A nanobody against a molybdenum cofactor cytidylyltransferase

A loop tyrosine stood out at this site on the molybdenum cofactor cytidylyltransferase of an Acidobacteriota bacterium, offering an aromatic ring for packing and a hydroxyl for hydrogen bonding. The binder was a nanobody of 117 residues. Nothing was measured: all structures and effects on binding were predicted by a model.

Target sequence: MKRVAGLILAAGKSERMGSPKPLLRIYGRTFLEHIASEAQQSNLTEVKIVLGFRAELILERLPQLRQYVIINPKYEKGQLSSLISGLKTLEGASLDGVMPFLVDHPFVNRQLINQLVDSFSNHDNPIVTPTYRKKRGHPLIFGDELFPELLNAPVDQGAQVVVRKYQDKILHVETDEAGILLDIDTPKAYQEYVLNRRTLNGD

Starting nanobody: QVQLVESGGGLVQSGDSLRLSCTASGRTISGFFMGWYRQAPGKRRELVADIIPGIGTLYADSVKGRFTISRDNTKDTVYLQMNSLKPEDTAVYYCNALDPEDKKNYWGKGTQVTVSS

Backbone model:
């Protein structure tokens, strides 16, 4: 089994939602608690959480997560800066790959994570991504041969620069996990996809 | 296109049980977020139960412990087992499917449940 670390990227601003996205709730847990719990109960070798915006508020609410937390003071430079911050703390850990989690994609579970790690372990592809009906979703795995490129990528261009460079070498893992396609970036999306407050003919 | 058809409603006595079914056609629903909603006369529609694949189930407080949502993906069918029914459970019950791929909500036409005292 290849050694893959999970990096939960939870450092960004989210004030449009009325509270920090990591603290929004799904089925009785915060997004951050749910993602962390599923990742920690998976076949991932270890799990780290990258915080930034309102890190102390989040840790006051979720003090049990403190031991897993890395603070990225440069979080305003975008998600890649948070991924880089996490990767630097993992130097010397003898990892074969990294699985970044986006906190605004809370629809993850340990069975999905394990399926992706299994597929990564049984193939030589530098990137593994889940698909639902042929559409790529989250989370994905970057193989360790890509760590230098991620660490040196322009932070304003994001990790997609690396993904696009290797798009012909991506291993696609078809799943029945439609939630891999959903992000929660507006109050309306939160109401419809998380709170299940769907309406007939308007609300 | 997805079409949802509910069945299993009817008139029952307080304390009785009913099982609602929602069968989908057009596409498989194995990855869809499925839910049951209800609307009593003069009230807004409310969530009763939902099920998200790989995540879990959620119930309204008023039905928790009495109602159970489940799914059978081989039949493209979602169920609502309703036990210990009360007059306040009287409503039209609607099946909802959210397809995360196209981000569209699909609704059935509803089935009436009436619980007499």
């Amino acid at each position: 089994m290849k050694r893959v670390a999970g990096l939960i990227l939870a450092a960004g601003k989210s004030e449009r939602m009325g509270s920090p996205k990591p603290l929004l709730r799904i089925y009785g847990r915060t997004f951050l608690e749910h993602i962390a719990s599923e990742a920690q109960q998976s076949n991932l070798t270890e799990v780290k959480i990258v915080l930034g915006f309102r890190a102390e508020l989040i840790l006051e609410r979720l003090p049990q997560l403190r031991q897993y937390v890395i603070i990225n003071p440069k979080y305003e430079k975008g998600q890649l800066s948070s991924l880089i911050s996490g990767l630097k703390t993992l130097e010397g850990a003898s990892l074969d790959g990294v699985m970044p989690f986006l906190v605004d994609h809370p629809f993850v579970n340990r069975q999905l994570i394990n399926q992706l790690v299994d597929s990564f372990s049984n193939h030589d592809n530098p990137i593994v991504t889940p698909t639902y009906r042929k559409k790529r979703g989250h989370p994905l795995i970057f193989g360790d041969e890509l760590f230098p490129e991620l660490l040196n990528a322009p932070v304003d261009q994001g990790a997609q620069v690396v993904v696009r460079k290797y798009q012909d070498k991506i291993l696609h893992v078809e799943t029945d996990e439609a939630g891999i396609l959903l992000d929660i970036d507006t109050p309306k999306a939160y109401q419809e996809y998380v709170l299940n407050r769907r309406t007939l003919n308007g609300d | 296109q997805v079409q949802l058809v509910e069945s299993g409603g009817g008139l029952v006595q307080s304390g009785d049980s009913l099982r609602l079914s929602c069968t989908a056609s057009g596409r498989t629903i194995s990855g869809f977020f499925m839910g049951w909603y209800r609307q009593a006369p003069g009230k807004r529609r409310e969530l009763v139960a939902d099920i998200i694949p790989g995540i879990g189930t959620l119930y309204a407080d008023s039905v928790k412990g009495r109602f159970t949502i489940s799914r059978d993906n081989t039949k493209d069918t979602v169920y609502l087992q309703m036990n210990s029914l009360k007059p306040e459970d009287t409503a039209v019950y609607y099946c909802n499917a959210l397809d995360p791929e196209d981000k569209k909500n699909y609704w059935g036409k509803g089935t009436q449940v009436t619980v007499s005292s």

Residues were numbered sequentially along each chain, without an antibody numbering scheme. The tyrosine was the target's Tyr27, and together with the target's Phe107 it met the nanobody's second binding loop, CDR2. The other binding loops, CDR1 and CDR3, lay near the target's Arg133 and Leu182, while framework residues met its C-terminal stretch. Each design was made from the baseline, the best sequence so far, and compared with it.

The first design changed isoleucine 55 to valine in CDR2. The isoleucine had packed against the target's Ile26, Tyr27, His34 and Phe107. The variant was predicted to bind less tightly than the baseline. The model could not place it with confidence, so its contacts were unknown. Valine is one carbon shorter and may have left this largely aromatic hollow underfilled.

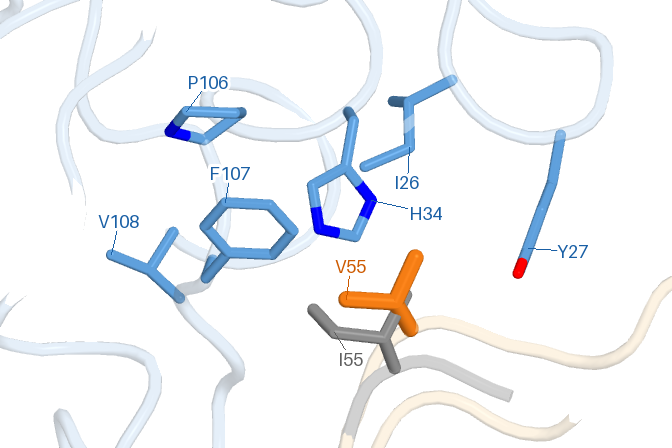
Isoleucine 55 to valine beside the target's Ile26, Tyr27, His34 and Phe107, with the old side chain gray, the new one orange and target residues blue, as in all close-ups. Each close-up shows one of several predicted models, with close polar atoms joined by dashes; only those that persist from model to model count as bonds in the text.

Another CDR2 replacement took threonine 57 to proline, at a position that only grazed the target's Tyr27. With proline installed, the nanobody was expected to be an inferior binder. The proline made no lasting contact and the pose shifted: the binder's Thr28 lost its backbone hydrogen bond to the target's Arg133, and the binder's Tyr37 traded the backbone of the target's Asn196 for that of Arg197. Proline restricts the backbone and lacks an amide hydrogen, so it may have distorted the loop.

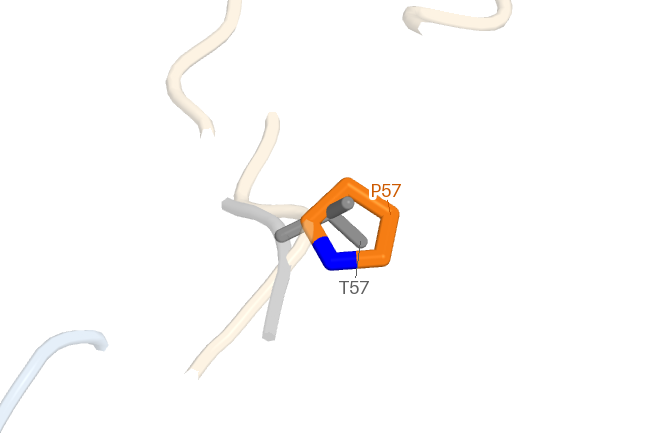
Threonine 57 to proline, with the old binder superimposed on the new pose and no target residue near enough to draw.

Next came glycine 56 to glutamine, where the glycine had likewise brushed the target's Tyr27. With glutamine in place, predicted binding fell steeply. No reliable pose emerged. Glycine can adopt backbone angles that strain other residues, and the CDR2 turn perhaps depended on that freedom.

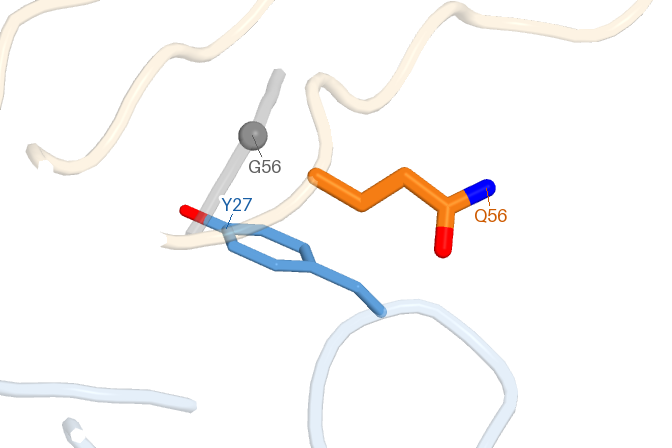
Glycine 56 to glutamine, next to the target's Tyr27.

The change of aspartate 50 to asparagine involved a CDR2 residue that hydrogen-bonded to the target's Tyr27 and Asn196 and packed against the latter. It was judged likely to be detrimental to binding. In a shifted pose, the asparagine bonded instead to the backbone and side chain of the target's Arg197. The two amino acids are nearly the same shape, which suggested that the carboxylate mattered, perhaps as the stronger acceptor for the tyrosine hydroxyl.

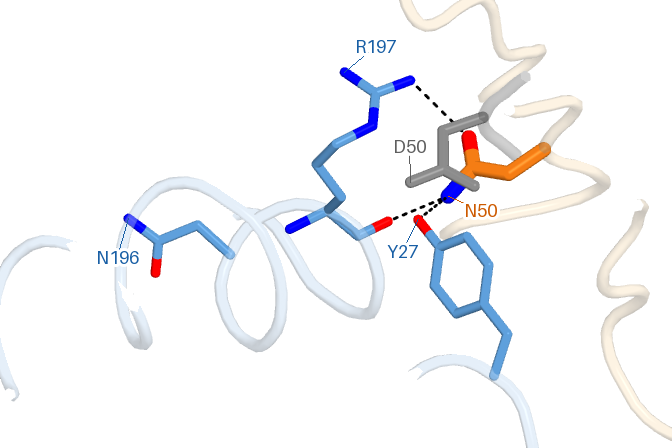
Aspartate 50 to asparagine, with the target's Tyr27, Asn196 and Arg197.

In CDR1, a design changed threonine 28 to aspartate. The threonine had hydrogen-bonded through its backbone to the target's Arg133. With aspartate, computed binding weakened. The model settled on no trustworthy pose. An acid near an arginine might have been expected to help, and the known contacts did not explain the result.

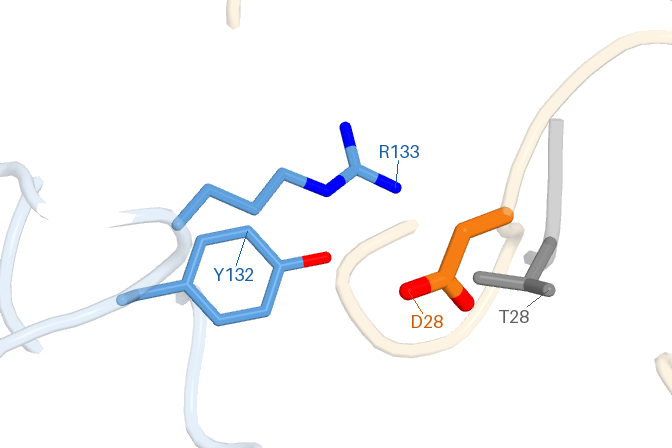
Threonine 28 to aspartate, near the target's Tyr132 and Arg133.

One design combined glycine 31 to arginine in CDR1 with leucine 98 to phenylalanine in CDR3. The glycine had lightly touched the target's Tyr132, Asp176 and Ala178, and the leucine had rested on its Tyr193 and Arg198. This variant was predicted to bind far less tightly than the baseline. Its placement was uncertain. Both replacements added bulk and might have crowded the interface, but their effects could not be separated.

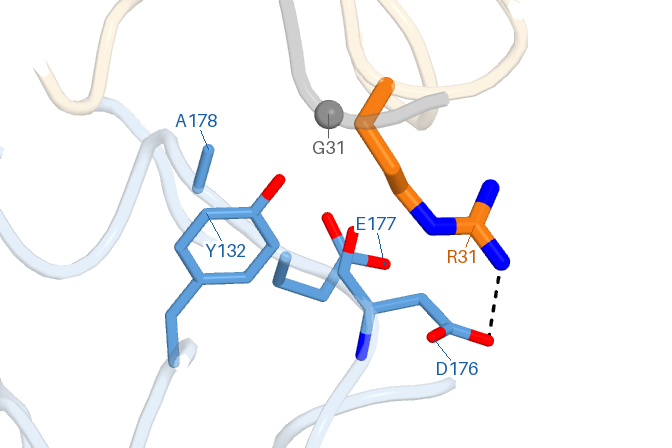
Glycine 31 to arginine, with the target's Tyr132, Asp176, Glu177 and Ala178.

The following design changed aspartate 50 to arginine, again replacing the partner of the target's Tyr27 and Asn196. With arginine installed, the nanobody was modelled as a poorer binder. No dependable pose was found. Since neither a neutral amide nor a long cation had matched aspartate, the position appeared to prefer a short, negatively charged acceptor.

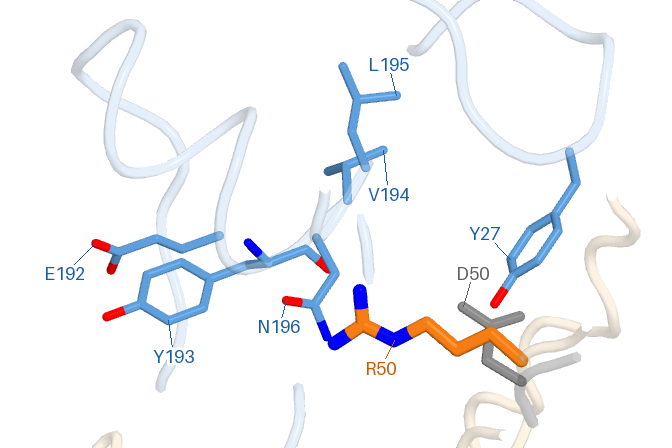
Aspartate 50 to arginine, with the target's Tyr27 and the stretch from Glu192 to Asn196.

Phenylalanine 33 to methionine in CDR1 was then paired with glycine 54 to proline in CDR2. The phenylalanine had packed on the target's Phe107, Gly179 and Leu182, whereas the glycine had scarcely reached its Asn109 and Glu177. With both in place, predicted binding fell. The model gave no firm arrangement of the complex. A flexible methionine may have been a poor substitute for a flat ring, although this design could not assign the loss to either replacement.

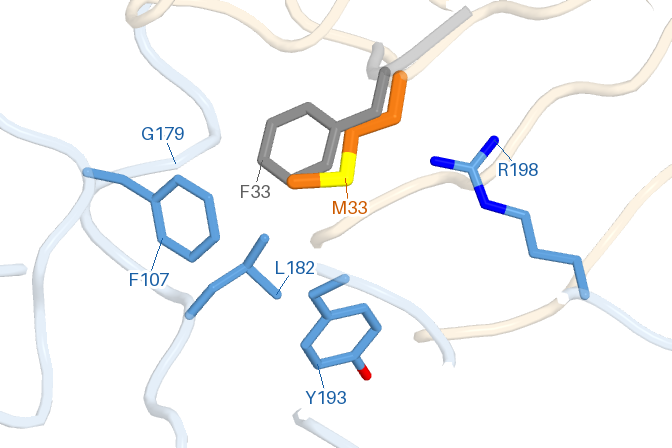
Phenylalanine 33 to methionine, with the target's Phe107, Gly179 and Leu182.

Another pair joined isoleucine 52 to phenylalanine with leucine 98 to valine. The isoleucine, in CDR2, had lain against the target's Tyr27 and Phe107, and the leucine against its Tyr193 and Arg198. The combination was computed to be strongly detrimental to binding. Again the pose was unresolved. Crowding at position 52, a gap at position 98, or both could have been responsible.

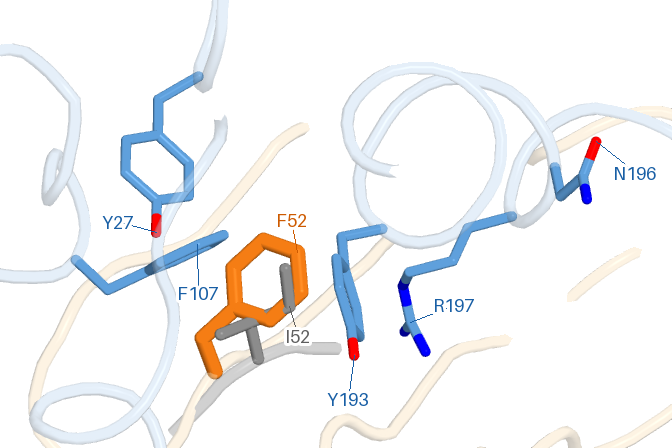
Isoleucine 52 to phenylalanine, with the target's Tyr27, Phe107 and Tyr193.

A further design introduced phenylalanine 33 to proline and asparagine 105 to proline. The ring had covered the target's Phe107, Gly179 and Leu182, and the CDR3 asparagine had leaned on its Arg198. With the two prolines, predicted binding weakened. The pose moved, leaving the binder's Pro33 against only the target's Leu182, and its Pro105 against the target's Glu192. The smaller hydrophobic contact at position 33 was a plausible cause, though either proline could also have strained the backbone. All designs up to this point were set aside.

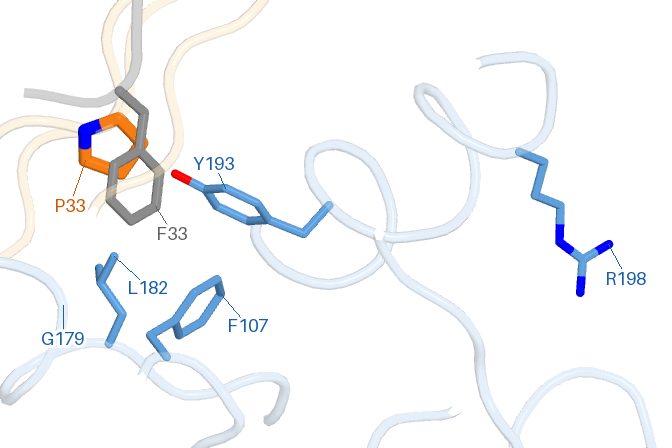
Phenylalanine 33 to proline, with the target's Phe107, Gly179 and Leu182.

Glycine 54 to proline was next combined with leucine 58 to aspartate, both in CDR2. The glycine had sat at the edge of the target's Asn109 and Glu177, and the leucine had packed on its Tyr27. The variant was predicted to bind far more tightly, and it became the baseline.

In a shifted pose, the binder's Pro54 packed on the target's Phe107, Val108, Asn109 and Glu177, with a backbone hydrogen bond to Asn109. The binder's Asp58 kept the contact with the target's Tyr27 and added a salt bridge to Arg198. Filling space at one position and pairing charges at the other could both have helped. Neither was tested alone, and the same proline had fared poorly alongside methionine 33.

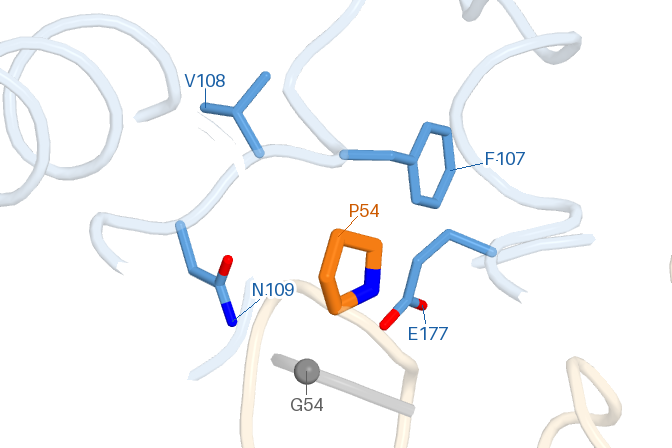
Glycine 54 to proline, with the target's Phe107, Val108, Asn109 and Glu177.

On this baseline, threonine 57 to proline was tried again, the threonine still only skimming the target's Tyr27. With proline installed, the nanobody was expected to be a much inferior binder. The proline kept that faint contact, but the binder's Ile55 lost its packing on the target's Pro106. The two results at this position suggested that proline upset the loop that presented the neighboring side chains.

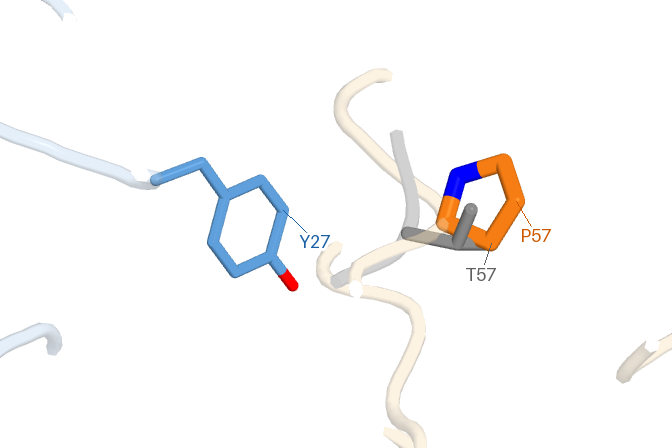
Threonine 57 to proline, beside the target's Tyr27.

In CDR3, a design changed proline 100 to valine. The proline had packed on the target's Leu182 and made a backbone hydrogen bond to its Tyr193. With valine in place, predicted binding rose, and the replacement was carried forward. Valine kept both interactions and also reached the target's Ala178, while the binder's Ser30 and Gly31 gained hydrogen bonds to the target's Tyr132. The branched side chain probably suited this small nonpolar patch, and a freer backbone may have let CDR1 settle closer.

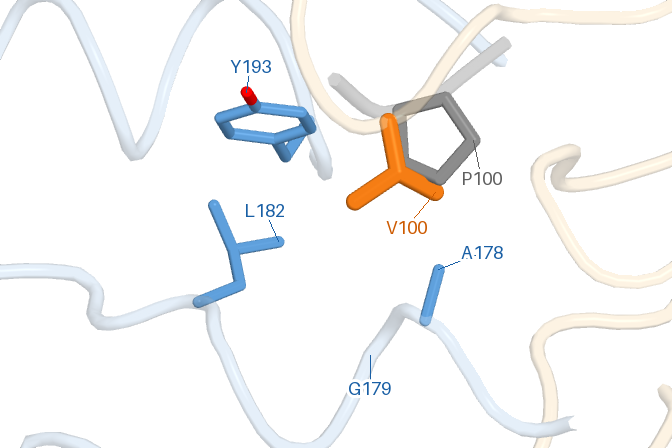
Proline 100 to valine, with the target's Ala178, Gly179, Leu182 and Tyr193.

Then came serine 30 to threonine in CDR1. The serine had hydrogen-bonded to the target's Tyr132, packed on Asp176 and shared a backbone hydrogen bond with Ala178. The replacement was predicted to be roughly neutral for binding, and serine was retained. Threonine preserved the bond to Tyr132 and the Asp176 contact, and added packing on the tyrosine, but lacked the bond to Ala178. Gain and loss may have cancelled.

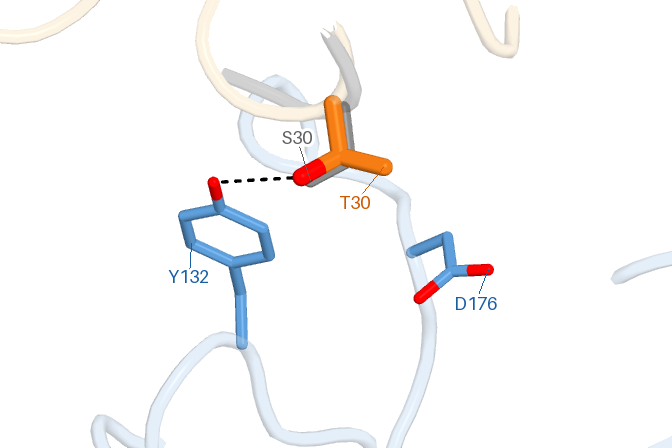
Serine 30 to threonine, with the target's Tyr132 and Asp176.

The next replacement was proline 54 to threonine. In the baseline, the proline packed on the target's Phe107, Val108 and Asn109 and bonded to Asn109 through its backbone. With threonine, computed binding improved, and this design became the baseline. Threonine kept that packing, touched the target's Glu177 and made a backbone hydrogen bond to its His34. The backbones of the binder's Ile51 and Pro53 gained bonds to the target's Tyr27 and Asn109, respectively. A compact side chain therefore seemed sufficient here, and removing the ring may have let the loop align its polar groups better.

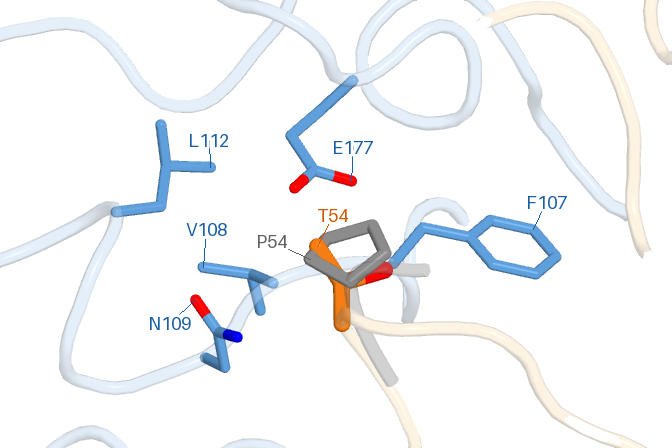
Proline 54 to threonine, with the target's Phe107, Val108, Asn109 and Glu177.

Another design changed isoleucine 52 to valine, shortening the side chain that lay on the target's Tyr27 and Phe107. This variant was predicted to bind less tightly than the baseline and was dropped. Valine still touched both rings, but the backbone bonds from the binder's Ile51 and Pro53 disappeared, despite new hydrogen bonds elsewhere. Isoleucine may have been the right size to hold the loop in register, an inference consistent with the earlier pair containing the larger phenylalanine.

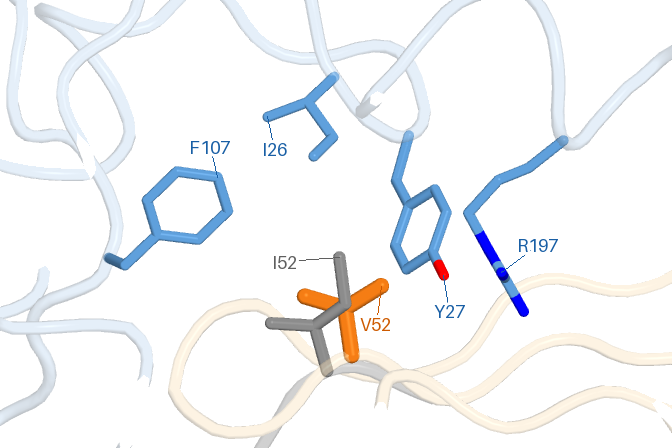
Isoleucine 52 to valine, with the target's Ile26, Tyr27, Phe107 and Arg197.

The best design overall differed from the start by glycine 54 to threonine, leucine 58 to aspartate and proline 100 to valine. It was predicted to bind far better than the starting nanobody, with a confidently modelled interface.

Final nanobody: QVQLVESGGGLVQSGDSLRLSCTASGRTISGFFMGWYRQAPGKRRELVADIIPTIGTDYADSVKGRFTISRDNTKDTVYLQMNSLKPEDTAVYYCNALDVEDKKNYWGKGTQVTVSS

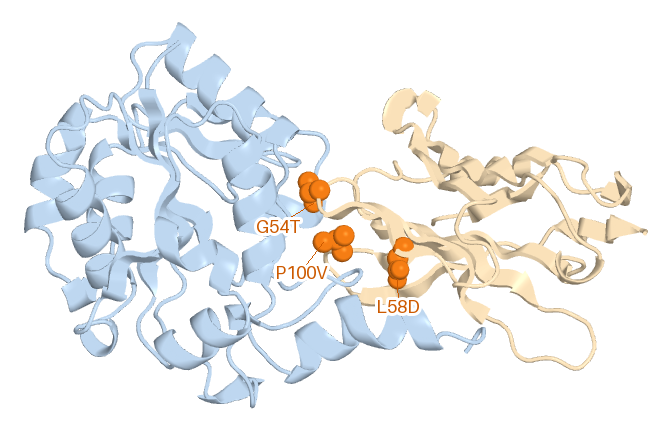
The whole final complex, with the target pale blue, the binder pale orange and the side chains that differ from the start as orange spheres.

The predictions favored a binder whose CDR2 fitted closely around the target's Tyr27 and Phe107, with isoleucines at binder positions 52 and 55 and a compact threonine at 54. They favored aspartates at 50 and 58, which in the final model paired with the target's Arg197 and Arg198, although the contribution of Asp58 was never isolated. Valine suited binder position 100, against the target's Ala178 and Leu182, and either serine or threonine served at 30, beside the target's Tyr132. The binder's Phe33 and Leu98 supplied further hydrophobic packing and appeared worth keeping, on the weaker evidence of paired replacements. The predictions argued against shortening either isoleucine, removing the charge at 50, or introducing aspartate at 28, glutamine at 56 or proline at 57.